Engineer: The target is a DUF1834 family protein from Planctomycetota: MANDGGIIATIEQAMADVLKAIQHNAVDVFKTAEPWNYQIFVGEGGLEAFQKYTPFAFPRYMPPTSSSREGDGDLKQVLRFGILIGKESKVKGIARTGSATYLGISKIRDLVIAALDSWHPGEGFVCDPFHYITDEVEVDEPNRYALILYFEANLIVV

The starting minibinder is: SKLDKAREIMEKALETYDSLSEEEKKKVRDALIAGGPVETVEHAYHRASEEEKKTPEYQRADSILERVVEKIFQ

Co-folded model of the target and the binder:
């Protein structure tokens, strides 16, 4: 793996590797799991992108929009990543909700949280483990559904 | 194959669907989802290369799913 893009890109790839390995009933959950290098939500949800990548997971560094605050000299830097997960189906509604045996995004979300909550990217990273924070709906259409799941870790500055 | 089994289940559902009561139709719709044939075909469709999509096996499975969507899940 030749990932020379520094800590951010390395974490994105490490997250993608975890996501790529997620299985349900011995079947890979995601067809596509890789760092975000192609923006897929445009206007009407980018139909071609869903068809090409579904089911997909795209980790991306997404720093907090508010950057002010601080105490007094304590350096607390937050690493915040969003995981865009998405799926489409020809059957209306089941991309989101699924069933006991059909994986909808609602269940896939739980699997991703289980894989990445309290997860540490490994040696060489001076941060605490990542934790699930919240999610947002990015695409909500009859035949396709996508969420961004947010995970954060604190950099530990010595 | 799993694709052929899923196709056969969906074909049988198409053959009988119009003759079913509304309660039975609901059970068939639930079974097509919960029993897995819809996901089986879509999983194969989403992962197929362009070359695989041209094979008779893929073409038959995709065709039956389109018919199921049109008749049963519209």
């Amino acid at each position: 793996m030749a990932n020379d893009g520094g800590i951010i890109a390395t974490i994105e790839q490490a997250m993608a590797d975890v996501l790529k390995a997620i299985q349900h009933n011995a079947v890979d959950v995601f067809k596509t799991a890789e760092p975000w290098n192609y923006q897929i939500f445009v206007g009407e949800g980018g139909l071609e992108a869903f068809q090409k990548y579904t089911p997909f997971a795209f980790p991306r560094y997404m720093p907090p929009t508010s950057s002010s605050r601080e105490g007094d000299g304590d350096l607390k830097q937050v690493l915040r990543f969003g995981i865009l997960i998405g799926k489409e189906s020809k059957v209306k509604g089941i991309a989101r909700t699924g069933s006991a045996t059909y994986l909808g995004i609602s269940k896939i979300r739980d699997l991703v949280i289980a894989a990445l909550d309290s997860w540490h990217p490994g040696e060489g990273f001076v941060c605490d483990p990542f934790h699930y924070i919240t999610d947002e709906v990015e695409v909500d259409e009859p035949n396709r559904y996508a969420l961004i799941l947010y995970f954060e870790a604190n950099l530990i500055v010595v | 194959s799993k694709l052929d089994k899923a196709r056969e289940i969906m074909e049988k559902a198409l053959e009988t669907y119009d003759s079913l009561s509304e309660e039975e139709k609901k059970k068939v719709r639930d079974a097509l989802i919960a029993g897995g044939p819809v996901e089986t075909v879509e999983h194969a469709y989403h992962r197929a290369s362009e070359e695989e999509k041209k094979t008779p096996e893929y073409q038959r499975a995709d065709s039956i799913l389109e018919r199921v969507v049109e008749k049963i899940f519209q």

Analyst: Every structure and binding outcome here is computed, with nothing measured.

Engineer: The first round is I33Q. Binder I33, in helix 2, rests against target V91 and I94, and its backbone hydrogen-bonds to T101. Would the variant be a stronger or a weaker candidate for binding?

Analyst: Weaker, the prediction suggests. No reliable bound arrangement emerges, possibly because a polar amide is a poor partner for those two hydrophobic side chains. The starting sequence remains the working design.

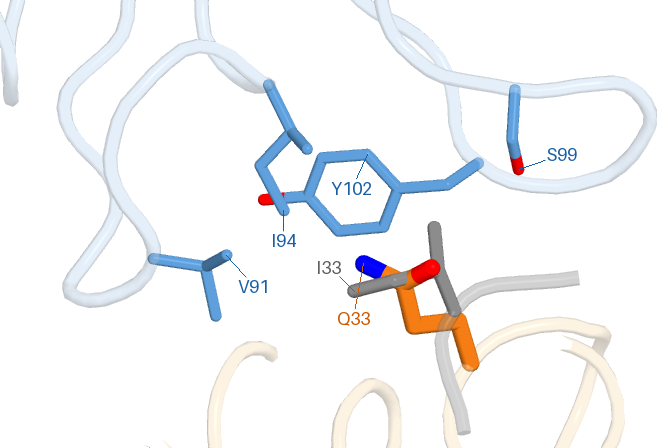
I33Q, with the old side chain in gray, the new one in orange, and target V91, I94, S99 and Y102 in blue. Only one of the repeated predictions is pictured each time, with dashes for its possible hydrogen bonds; a bond that most other predictions lack is treated as absent in the text.

Engineer: Would I33S, replacing the same isoleucine, bind more weakly than the working design, or more strongly?

Analyst: More weakly, by prediction. Again the binder cannot be placed with confidence. Both polar replacements fall short, which suggests that target V91 and I94 favor a nonpolar neighbor. I33 stays.

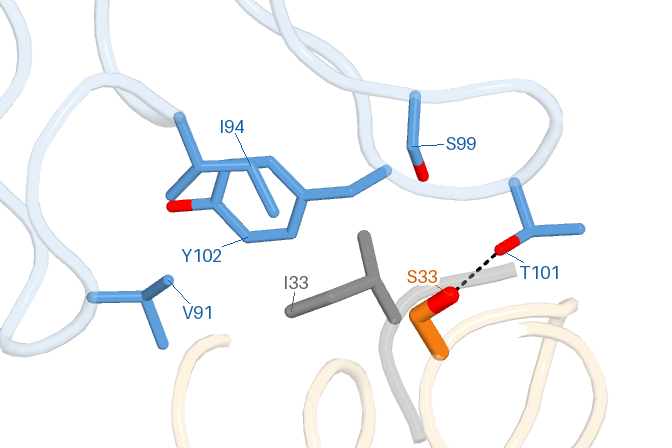
I33S beside target V91, I94, S99, T101 and Y102.

Engineer: Binder A34, also in helix 2, bonds through its backbone to target T101. Which better describes A34E, a stronger binder or a weaker one?

Analyst: A stronger predicted binder. Glutamate hydrogen-bonds to target S99 and the backbones of A100 and T101, and lies against A100. Binder G35 and E39 gain bonds to T101, while I33 loses its own. A polar side chain probably suits this target loop, and A34E joins the working design.

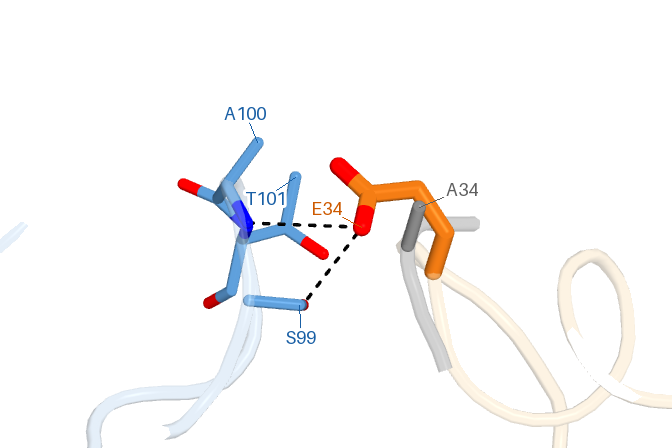
A34E with target S99, A100 and T101.

Engineer: In helix 3, binder R47 hydrogen-bonds to the backbones of target D28 and V29. Does R47F do anything to binding at all?

Analyst: Yes, it is predicted to strengthen it. The ring settles against target D28, F30, K31 and P55. Covering those loop residues with a broad nonpolar face seems worth more than arginine's hydrogen bonds, for which water competes. R47F is carried forward.

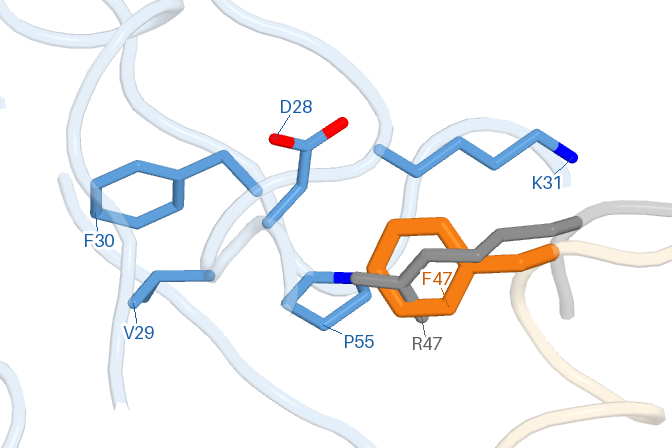
R47F among target D28, V29, F30, K31 and P55.

Engineer: In the working design, binder E34 touches target A100 and bonds to its backbone. Does E34L improve binding, or is it a liability?

Analyst: It's a large predicted liability. Leucine only grazes target S99, A100 and T101, and binder E39 loses its bond to T101. The likely trouble is hydrophobic bulk beside a loop offering polar partners. E34 is retained.

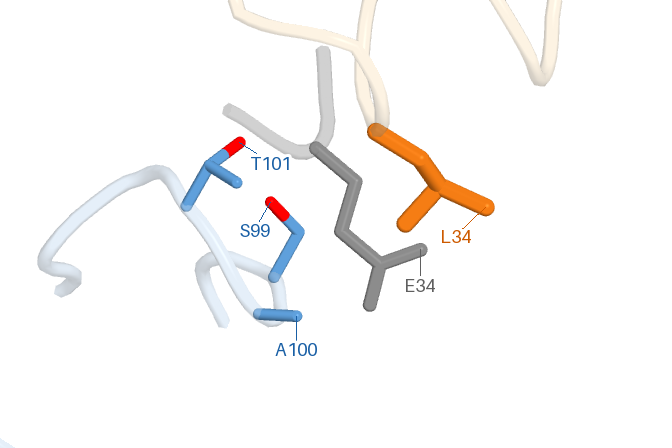
E34L near target S99, A100 and T101.

Engineer: Binder E42, in helix 3, lies against target S89 and hydrogen-bonds to S89, Y102 and the K90 backbone. Would E42N make a stronger or a weaker candidate?

Analyst: Far weaker, it seems from the prediction, which yields no dependable complex. Asparagine is shorter and uncharged, so it probably cannot accept the same set of hydrogen bonds. E42 stays.

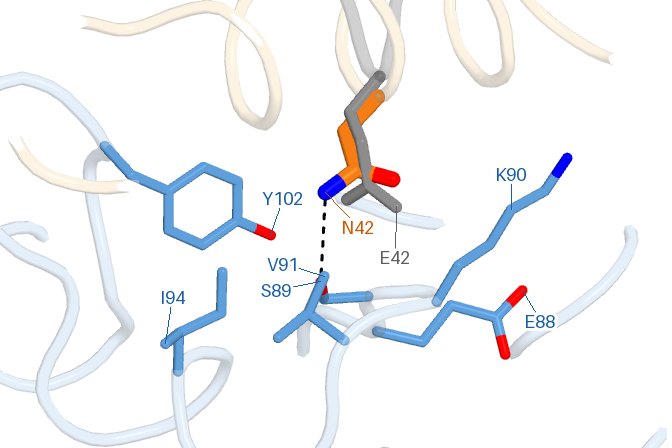
E42N with target E88, S89, K90, V91, I94 and Y102.

Engineer: Binder F47 covers target D28, F30, K31 and P55. Would F47N bind more weakly or more strongly?

Analyst: It is expected to bind much more weakly. Its placement is too uncertain to assign contacts, but a small amide presumably cannot replace the ring's packing surface. The working design keeps F47.

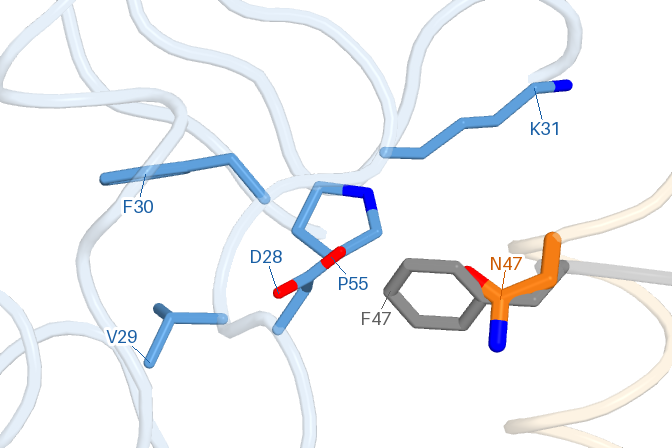
F47N beside target D28, V29, F30, K31 and P55.

Engineer: Binder E39, in helix 3, contacts target T101 and Y102 and hydrogen-bonds to T101. Is E39R better described as a stronger binder or a weaker one?

Analyst: Neither; predicted binding is about equivalent. Arginine bonds to the side chain and backbone of target T101 and still leans on Y102. Either long polar residue can apparently do this job, whatever its charge. The mutation is not carried forward.

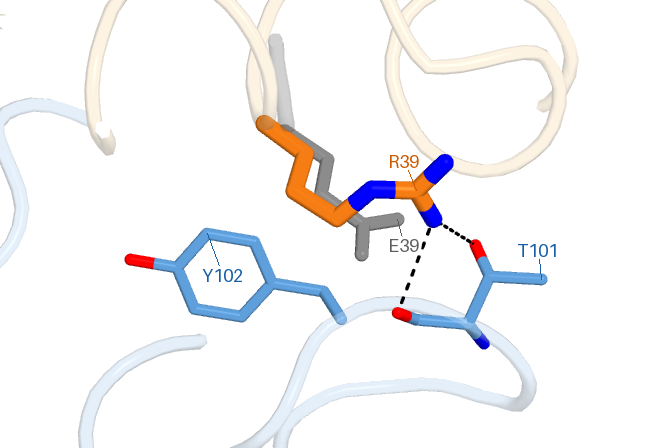
E39R with target T101 and Y102.

Engineer: E42D shortens the binder glutamate that bonds to target S89, Y102 and the K90 backbone. Does it affect binding at all?

Analyst: Yes, it weakens predicted binding. Aspartate keeps the bonds to S89 and Y102 but misses the K90 backbone, and binder E34 loses its bond to target A100. Alongside the larger drop with asparagine, this suggests that both charge and reach count. E42 remains.

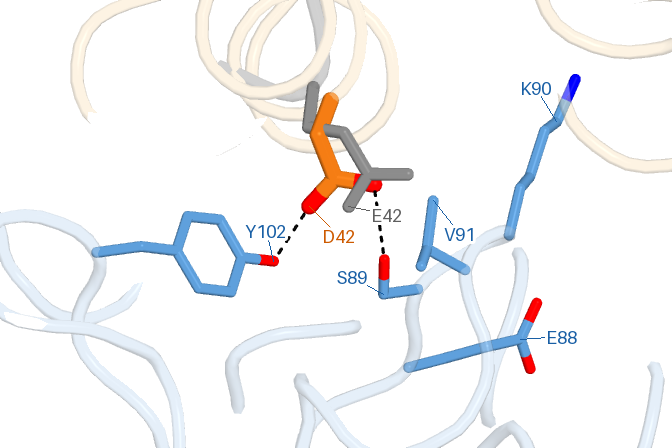
E42D among target E88, S89, K90, V91 and Y102.

Engineer: F47Q puts glutamine where the binder's ring meets target D28, F30, K31 and P55. Is that an improvement or a liability?

Analyst: A severe liability in the prediction, with no trustworthy bound position. Glutamine is longer than asparagine, but extra length apparently cannot make up for the missing nonpolar face. F47 stays.

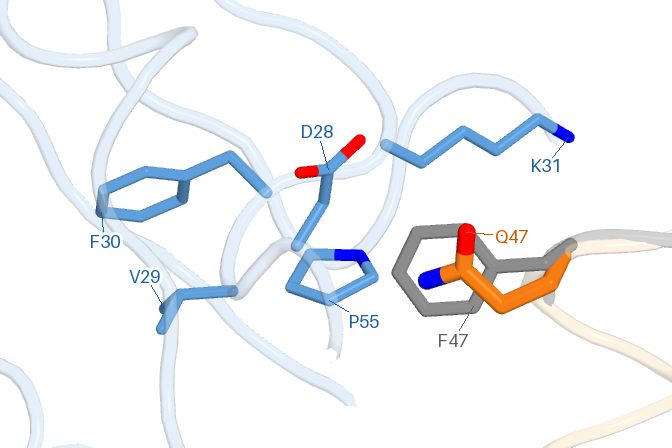
F47Q near target D28, V29, F30, K31 and P55.

Engineer: Binder E66, in helix 5, forms a salt bridge with target K90. Would E66D be a stronger or a weaker candidate?

Analyst: Stronger, as modelled. Aspartate makes the same salt bridge, so the contacts alone don't explain the gain. A shorter side chain may give up less freedom when it pairs with the lysine. E66D enters the working design.

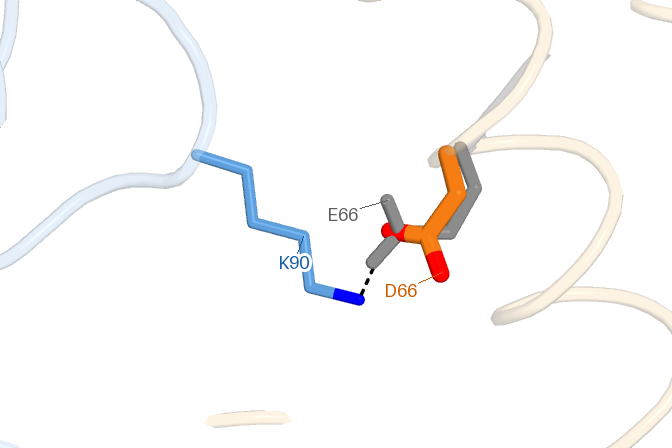
E66D beside target K90.

Engineer: F47D swaps the binder's ring, still against target D28, F30, K31 and P55, for an acid. Would it bind more weakly or more strongly?

Analyst: Far more weakly, the prediction says. Aspartate finds no lasting contact, even with target K31 nearby, and the losses elsewhere include binder E42's bond to target Y102. Lost packing is the probable cause, perhaps compounded by repulsion from target D28. F47 is kept.

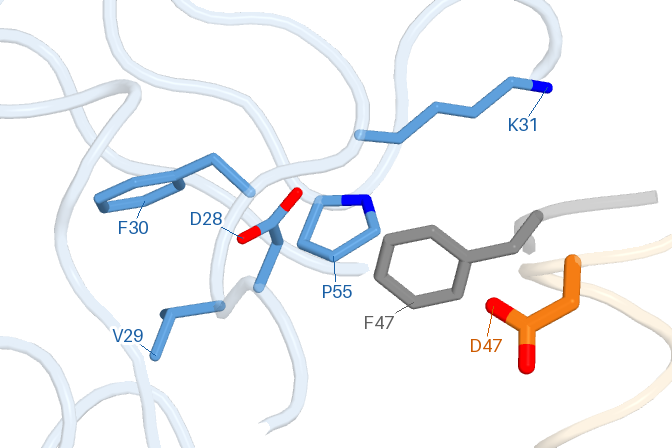
F47D with target D28, V29, F30, K31 and P55.

Engineer: Binder R7, in helix 1, has no consistent contact with the target. Which describes R7L better, a stronger binder or a weaker one?

Analyst: A stronger one, by prediction. Leucine doesn't engage the target either, but binder I33 gains contact with target I94, and bonding to target T101 shifts from binder G35 and E39 to E34. The effect looks indirect, perhaps through how the helices settle together, and its cause is unclear. R7L is carried forward.

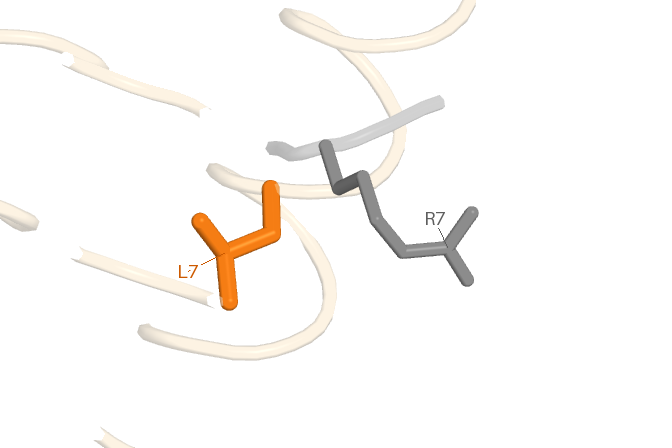
R7L, with no target residue close enough to be drawn.

Engineer: F47L places leucine where the binder's phenylalanine spans target D28, F30, K31 and P55. Does it improve binding, or is it a liability?

Analyst: It's a predicted liability. Leucine reaches D28 and K31 but not F30 or P55. The drop is milder than with asparagine, glutamine or aspartate, suggesting that nonpolar character helps and the ring's breadth adds more. F47 holds its place.

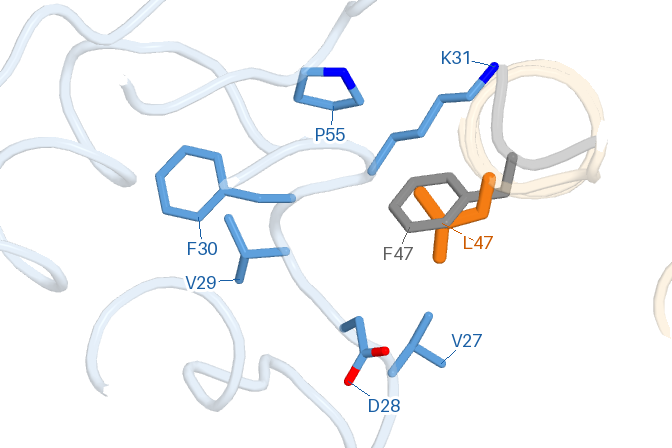
F47L among target V27, D28, V29, F30, K31 and P55.

Engineer: Binder K53, in helix 4, sits near another positive charge, target K31. Would K53D make a stronger or a weaker candidate?

Analyst: Weaker, going by the prediction. The like-charge pairing disappears, but aspartate gains no stable partner on the target. Packing is lost between binder I33 and target I94 and between binder D66 and target K90, though binder Y45 now meets K90. The local contacts don't explain the result, and K53 stays.

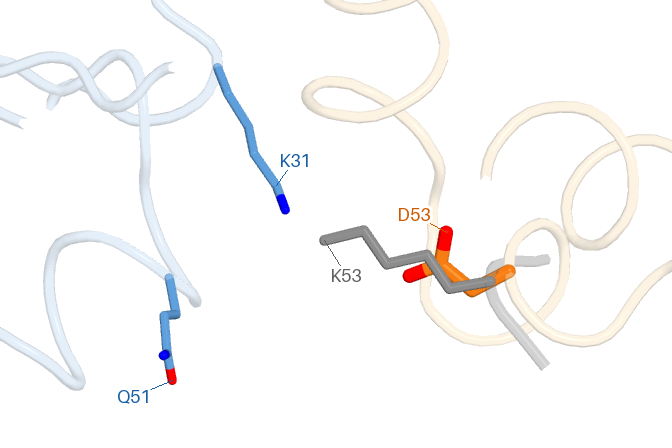
K53D near target K31 and Q51.

Engineer: Binder E34 now hydrogen-bonds to target S99 and T101, and its backbone also bonds to T101. Would E34S bind more weakly or more strongly?

Analyst: Probably neither; the predictions are roughly equal. Serine keeps only the backbone bond. Binder I33 leaves target I94, but its backbone gains bonds to S99 and T101, and that of binder G36 to T101. These may compensate, so glutamate's charge seems dispensable. The working design keeps E34.

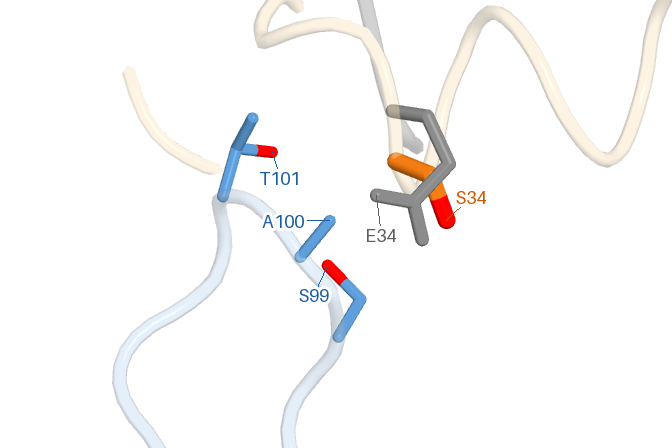
E34S beside target S99, A100 and T101.

Engineer: Binder A48, in the loop after helix 3, just brushes target K31. Does A48D do anything to binding?

Analyst: Yes, it sharply weakens predicted binding. Aspartate makes no persistent target contact, while binder E34 loses a bond to target T101 and binder D66 its packing against target K90. That hardly explains so large a drop; a bigger, charged residue may disturb the loop beside binder F47. A48 is retained.

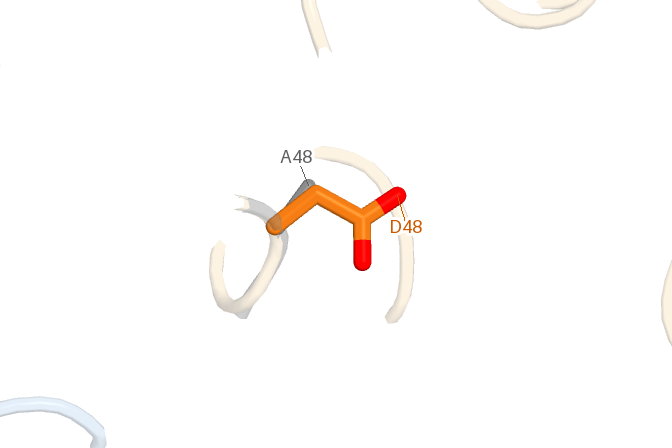
A48D, with no target residue near enough to show.

Engineer: Which design comes out best overall?

Analyst: The one carrying R7L, A34E, R47F and E66D. It is predicted to bind far better than the start, with a confidently modelled interface. Its sequence is: SKLDKALEIMEKALETYDSLSEEEKKKVRDALIEGGPVETVEHAYHFASEEEKKTPEYQRADSILDRVVEKIFQ

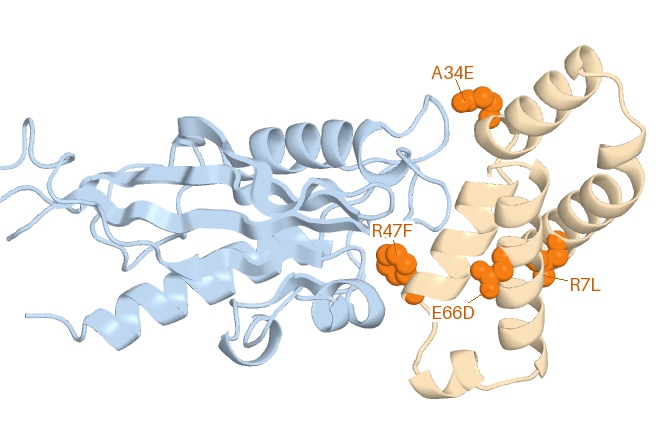
The final complex, with the target in pale blue, the binder in pale orange and the side chains that differ from the start as orange spheres.

Engineer: What does this target want from a binder?

Analyst: The predictions favor two anchors on binder helix 3: an aromatic ring at 47 covering target D28, F30, K31 and P55, and a glutamate at 42 reaching target S89, Y102 and the K90 backbone. On helix 2 they favor a hydrophobic residue at 33 beside target I94, and glutamate or serine at 34 by the S99 to T101 loop. Binder position 39 tolerates either glutamate or arginine.

Target K90 is held by binder D62, L65, V69 and an acid at 66, preferably aspartate, though only 66 is varied among these. Binder H43, H46 and F73 also make contacts whose importance is untested. Away from the interface, leucine is preferred to arginine at 7.

The predictions disfavor glutamine or serine at 33, leucine at 34, shorter side chains at 42, and amides or aspartate at 47, where even leucine falls short. They also disfavor aspartate at 48 or 53, so a nearby target lysine is not reason enough to add an acid.